The target is an IrrE N-terminal-like domain-containing protein from Rothia, or possibly one domain of it, and the binder is a 76-residue minibinder.

Target sequence: MITSTTKDPYTLAEELGVPIVYRKLAGGLHVYWDGAKIIVDTHLSQTQERCAITHGLMHVIAGDEPYLHVLSSPSIEAKRDLQAAELLIDPAVFRKAATMYPDDGAKVARELGITNRLLNAWVRAHGVELIELDEVA

Starting design: MEREKLALILLKLIEIVNKGKPFIGYSSDDENHPKYSEKSREKWREKAKNIPNMTKEELIKAISELLELEDEDIEN

All structures and outcomes here come from computation, and none from experiment.

The binder's first helix lies against target E65, Y67 and L71. A long loop follows target A26 to H30 and sets binder Y26 among target H30, V31, A52, H55 and R117. The third helix and the tail after it meet target R23 to A26, Y32 and Y67. Each step makes substitutions in the template, the best design so far, and is compared with it.

## Step 1: S27V+D71E

Which word fits the predicted binding of S27V+D71E, stronger or weaker?

Prediction: Stronger, and this becomes the template. In the long loop, serine rests on target L29, whereas valine also covers target G28 and its backbone hydrogen-bonds to target R117. In the tail, E71 lacks the salt bridge D71 made with target K24, and binder L69 leaves target L25. The valine's closer fit is the likelier source of the gain.

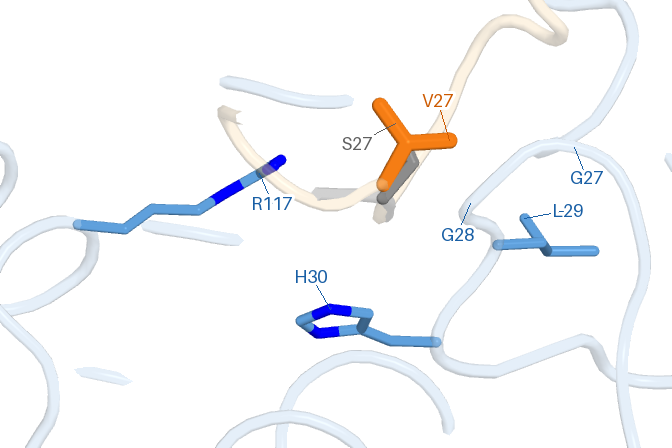
S27V near target G28, L29 and R117, with the old side chain gray, the new one orange and target residues blue. These views use one predicted model apiece and draw its polar contacts as dashes; only those that persist from model to model count as bonds in the text.

## Step 2: Y26G+E68R

Does Y26G+E68R make the modelled binder stickier?

Prediction: No, less sticky. Glycine vacates the tyrosine's pocket and loses the backbone hydrogen bond to target H30. In the tail, E68 forms a salt bridge with target R23 and a hydrogen bond with target Y32, while arginine brings a positive charge up against R23. Either substitution could account for the decline.

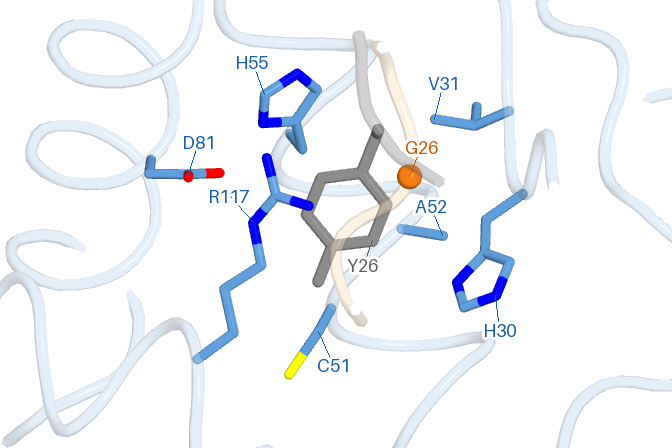
Y26G amid target H30, V31, A52, H55 and R117.

## Step 3: I16L+G25L

A basic question: what does I16L+G25L do to predicted affinity?

Prediction: Reduces it. Position 16, in the first helix, hardly reaches the target either way. Leucine at 25 leans on target H69 but loses glycine's backbone hydrogen bond to it, and binder Y26 loses its own to target H30. A side chain here may push the loop out of register.

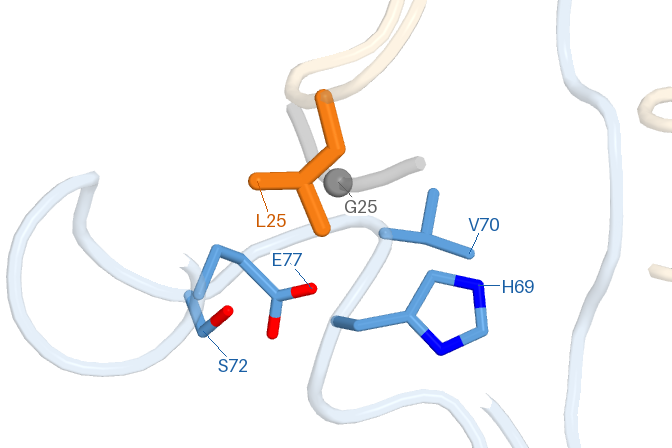
G25L beside target H69, V70 and S72.

## Step 4: V27S+S64D

Is V27S+S64D expected to bind more strongly or more weakly?

Prediction: More weakly. Serine gives up valine's contact with target G28. On the third helix, S64 only grazes target Y32. Aspartate there hydrogen-bonds to target Y32 and Y67 but sits near the negative target D34, and repulsion may outweigh the new bonds.

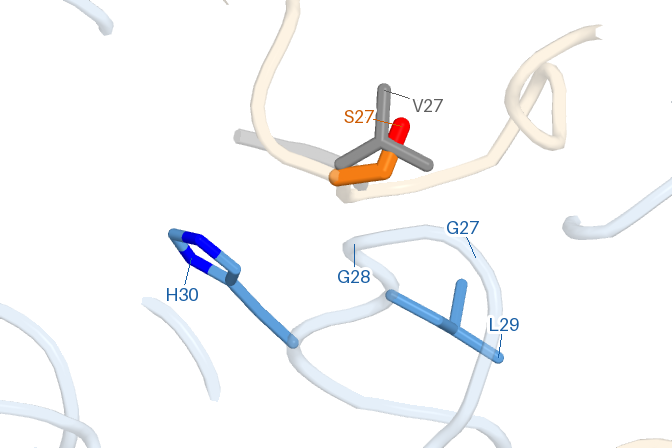
V27S next to target G28, L29 and H30.

## Step 5: G25R+L67M

Is the binder predicted to be stickier with G25R+L67M?

Prediction: No, less sticky. Methionine, on the third helix, keeps leucine's contacts and adds target Y67 and V70. Arginine finds no lasting partner, and the backbone hydrogen bonds from binder 25 to target H69 and binder I24 to target V70 disappear. Again the loop seems to need its glycine.

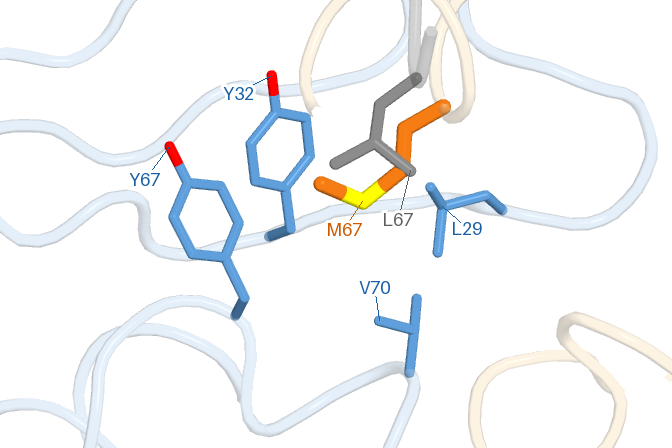
L67M among target L29, Y32, Y67 and V70.

## Step 6: K12E+L69I

What does K12E+L69I do to computed affinity?

Prediction: Reduces it sharply. In the template, binder K12 lies on target L71, and binder L69 touches target K24 and A26, with a backbone hydrogen bond to K24. The variant cannot be placed reliably on the target, so contacts cannot show whether the charge reversal or the branched isoleucine is responsible.

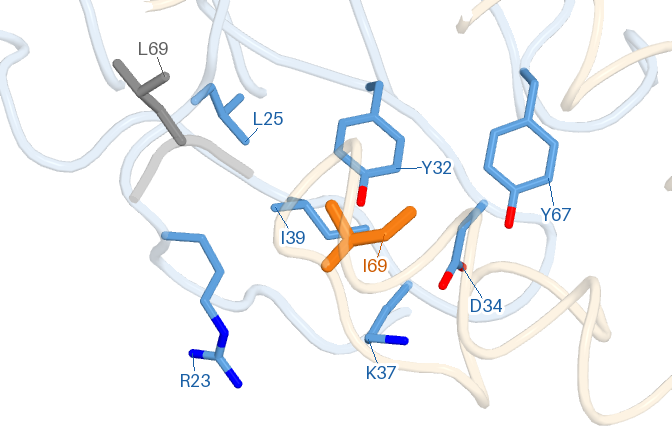
L69I, laid onto the earlier design's pose, with target R23, L25 and Y32.

## Step 7: I24Y+V27A

Stronger or weaker: which describes the modelled binding of I24Y+V27A?

Prediction: Neither; about equal, so the template stays. Tyrosine keeps isoleucine's backbone hydrogen bond to target V70 and its contact with target S72, suggesting that the ring adds little. Alanine holds target L29 but lets go of target G28 and R117, while binder E71 picks up a salt bridge with target K24.

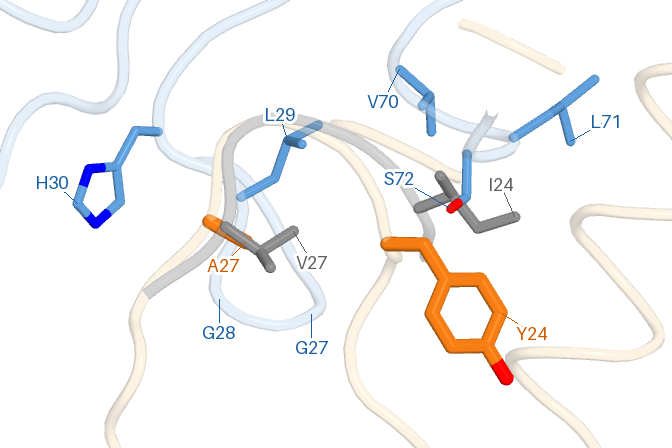
I24Y+V27A with target G28, L29, V70 and S72.

## Step 8: I24G+L69P

Should we expect I24G+L69P to make the binder stickier?

Prediction: Yes, stickier, and both substitutions join the template. Glycine gives up target S72 but keeps the backbone bond to target V70. Next door, the backbone of binder G25 now hydrogen-bonds to target R117, and binder Y26 bonds to target T115, so a more flexible loop may seat better. Proline loses target K24 but stays on target A26, and may stiffen the tail. Their shares cannot be separated.

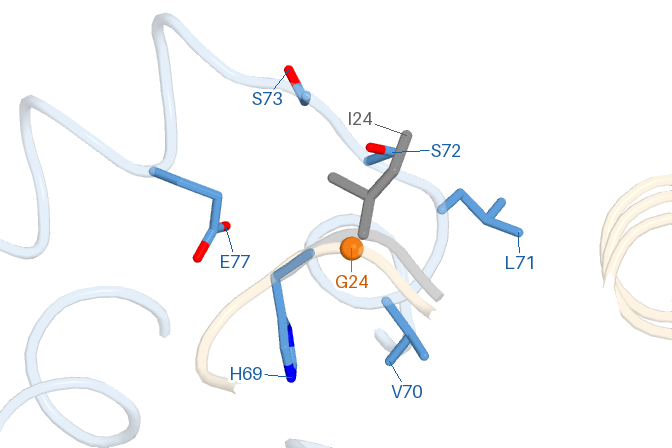
I24G alongside target H69, V70, L71 and S72.

## Step 9: I9Y+E68Y

How does predicted affinity respond to I9Y+E68Y?

Prediction: It falls steeply. On the first helix, Y9 touches target Y67 and L71 just as isoleucine does. Y68 still lies against target R23 but has neither the salt bridge nor the hydrogen bond to target Y32. Binder Y26 also loses target C51 and T115. The missing charge probably hurts, though a bulky ring at 9 may too.

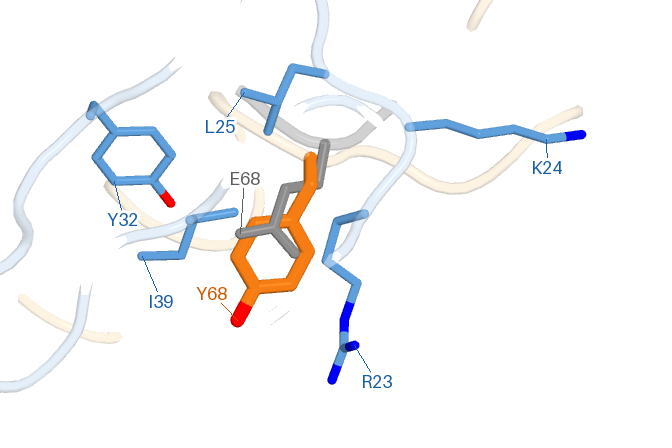
E68Y facing target R23 and Y32.

## Step 10: P34L+E68Q

Is the computed binding of P34L+E68Q stronger or weaker?

Prediction: Weaker. In the long loop, proline only brushes target G27, while leucine reaches target K24 and A26. Glutamine preserves the hydrogen bond to target Y32 but, being neutral, cannot form a salt bridge with target R23. That loss is the likelier cause.

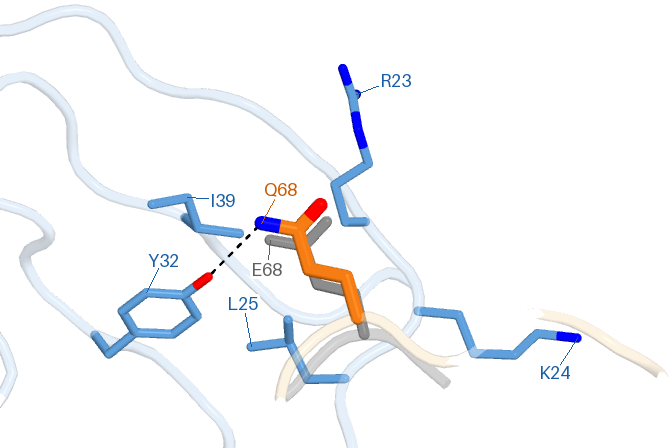
E68Q close to target R23, L25 and Y32.

## Step 11: Y26W+E68D

Does Y26W+E68D give a stickier binder in the model?

Prediction: No, far less sticky. Tryptophan keeps the pocket contacts, adds target L118, and trades the hydrogen bond to target T115 for bonds to target H55 and D81. Aspartate retains the salt bridge to target R23 but loses target Y32, and binder F23 slips off target A26. The contacts do not readily explain so large a drop.

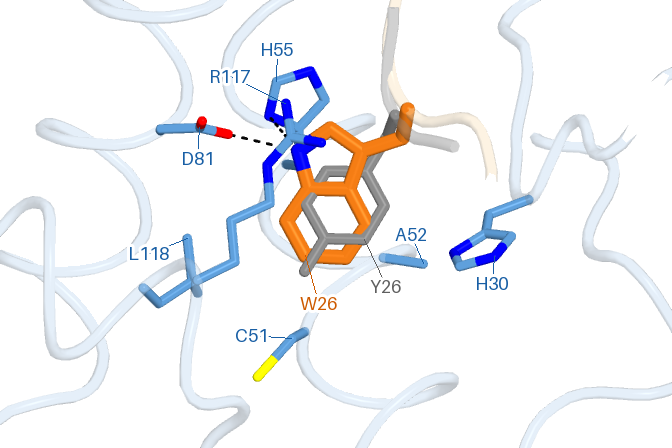
Y26W surrounded by target H30, H55, D81, R117 and L118.

## Step 12: G24F+V27A

Put simply, what does G24F+V27A do to expected affinity?

Prediction: Reduces it. Phenylalanine keeps the backbone bond to target V70 and adds contact with target L71, while alanine drops target G28 and gains a backbone bond to target R117. Binder L6 leaves target Y67, and binder Y26 loses its bond to target T115. That bond arrived with step 8, so bulk at 24 may be undoing the loop's fit.

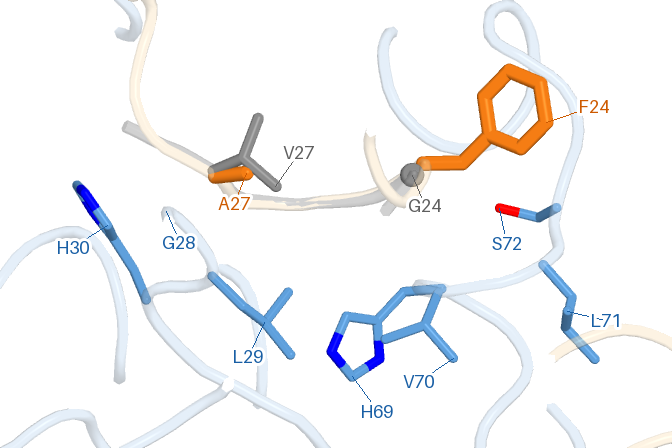
G24F+V27A near target G28, L29, V70 and L71.

## Step 13: V27A+H33Y

Would you call the predicted binding of V27A+H33Y stronger or weaker?

Prediction: Neither; about equal, and the template is unchanged. Alanine only skims target G28 and L29, where valine makes firm contact. Further along the loop, tyrosine covers target G27 and G28 as histidine does. Both effects may be small, or they may cancel.

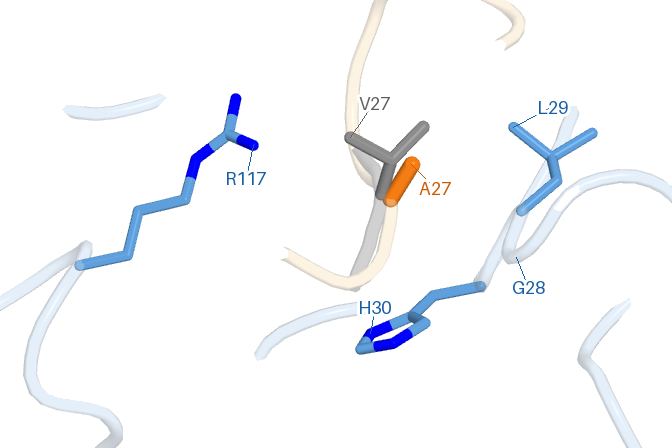
V27A beside target G28, L29, H30 and R117.

## Step 14: E68D+E71D

Is E68D+E71D expected to make the binder stickier?

Prediction: No, less sticky. The tail keeps its salt bridges, from 68 to target R23 and from 71 to target K24. However, the shorter D68 again misses target Y32, which suggests that this position needs glutamate's reach as well as its charge.

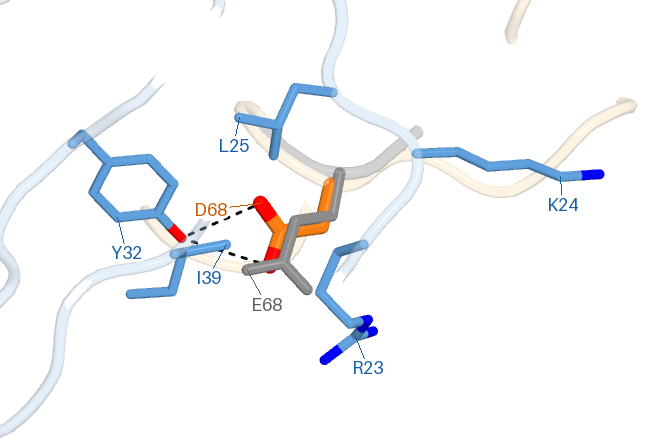
E68D opposite target R23, K24 and Y32.

## Step 15: M1L+L13R

What becomes of modelled affinity with M1L+L13R?

Prediction: It drops a long way. At the binder's N-terminus, leucine touches target E65 and P66 just as methionine does. Arginine at 13 keeps target L71, adds target V70 and hydrogen-bonds to its backbone, but puts a charge on a greasy patch. It may displace the loop, since binder F23, G25 and Y26 lose target V70, R117 and C51 respectively.

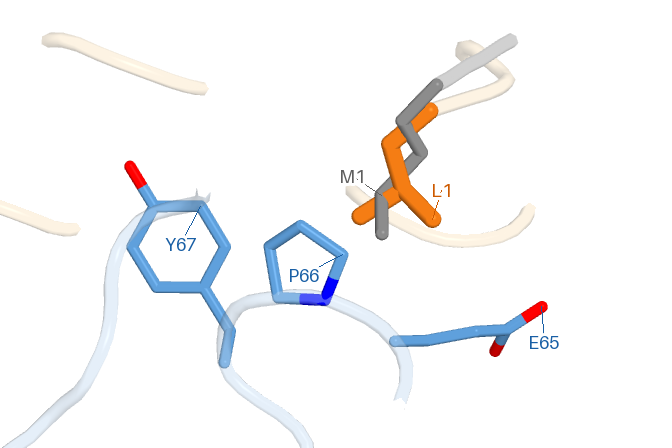
M1L next to target E65, P66 and Y67.

## Step 16: I63M+L67Q

Does the computed binding get stronger or weaker with I63M+L67Q?

Prediction: Much weaker. In the template's third helix, I63 rests on target Y67, and L67 rests on target Y32 with a backbone bond to target A26. No dependable bound arrangement emerges for the variant. Polar glutamine may suit this aromatic surface poorly, but methionine cannot be cleared.

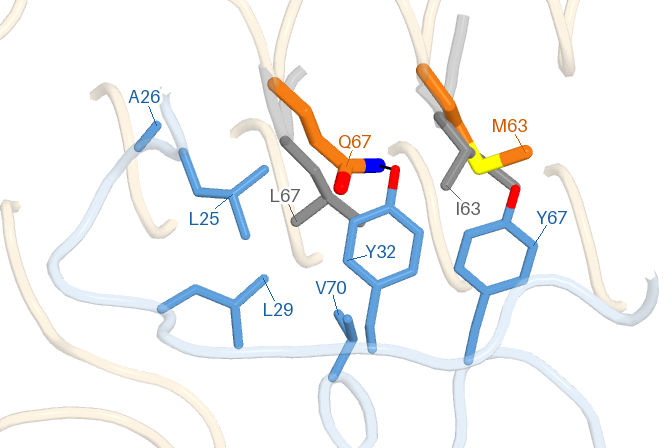
L67Q+I63M with target A26, Y32, Y67 and V70.

## Step 17: Y36H+S64H

Is the modelled binder any stickier with Y36H+S64H?

Prediction: Yes, stickier, and this is the new template. H36 retains only a trace of tyrosine's contact with target A26. H64, where serine hardly reached, hydrogen-bonds to target Y32 and Y67 and nestles against them and target D34. It offers the bonds aspartate made without the negative charge, which plausibly explains the gain. Binder P34 also forms a backbone bond with target G27.

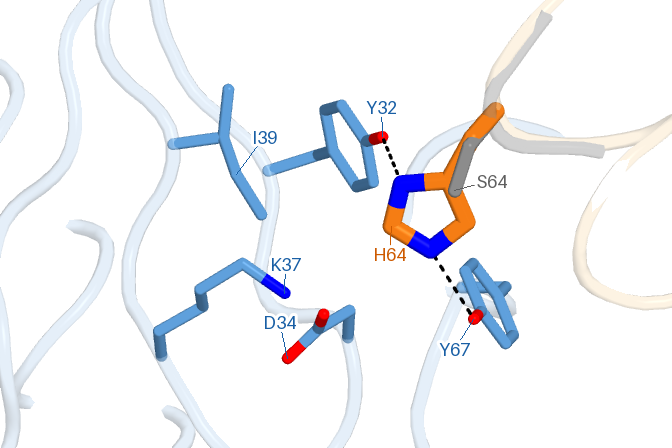
S64H among target Y32, D34 and Y67.

## Step 18: H33Y+P34L

One may ask, what does H33Y+P34L do to predicted affinity?

Prediction: Raises it, and both substitutions are kept. Tyrosine covers target G27 and G28 as before. Leucine keeps proline's backbone bond to target G27 and adds packing against target K24 and L25. Elsewhere, binder L13 gains target V70 and binder S28 hydrogen-bonds to target H30. The leucine's extra surface may be what helps, which would fit the lost salt bridge being the trouble in step 10.

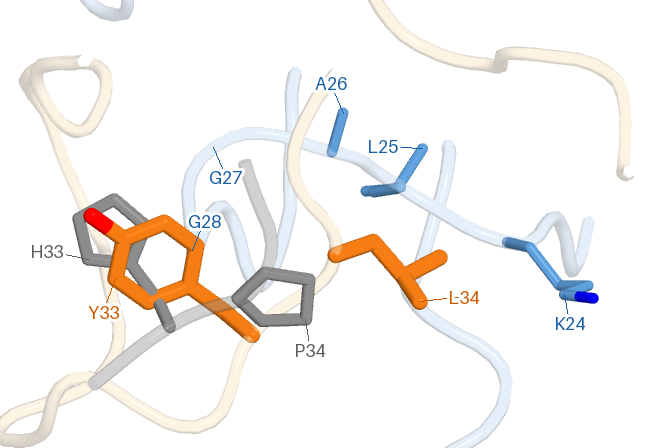
H33Y+P34L along target K24, L25, G27 and G28.

## What this target wants

The best design overall carries I24G+S27V+H33Y+P34L+Y36H+S64H+L69P+D71E. It is predicted to bind far better than the starting design, with a confidently modelled interface.

Final design: MEREKLALILLKLIEIVNKGKPFGGYVSDDENYLKHSEKSREKWREKAKNIPNMTKEELIKAIHELLEPEEEDIEN

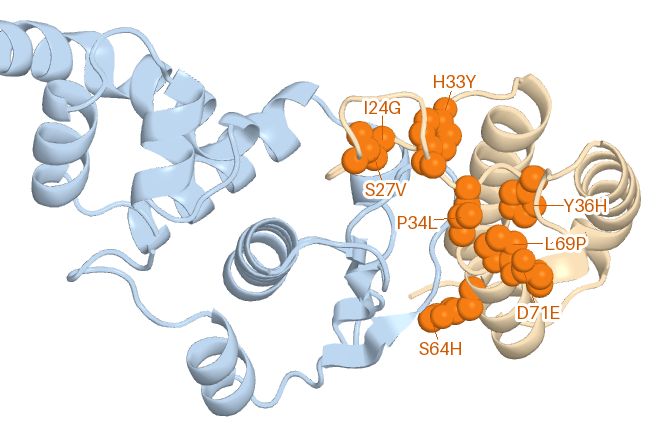
The final complex, with the target pale blue, the binder pale orange and side chains that differ from the start as orange spheres.

Because substitutions come in pairs, single-position preferences are inferences. In the binder's long loop, the predictions favor glycines at 24 and 25, bonding through the backbone to target V70 and H69, then tyrosine at 26 in the pocket by target H30 and H55. Valine suits 27, though alanine can be tolerated, and tyrosine at 33 with leucine at 34 covers the target stretch from K24 to G28.

On the helices, they favor keeping aliphatic side chains at binder 9, 13, 63 and 67 against target Y32, Y67, V70 and L71, with histidine at 64 bonding to the target tyrosines. In the tail, they favor glutamate at 68, which reaches both target R23 and Y32, followed by proline at 69 and an acid at 71 near target K24.

The predictions argue against a side chain at binder 25, glycine or tryptophan at 26, any tested replacement for E68, an acid facing target D34, and charged or polar residues at binder 13 and 67. Extra contacts tend not to pay when the long loop loses its backbone bonds or its seat in the pocket.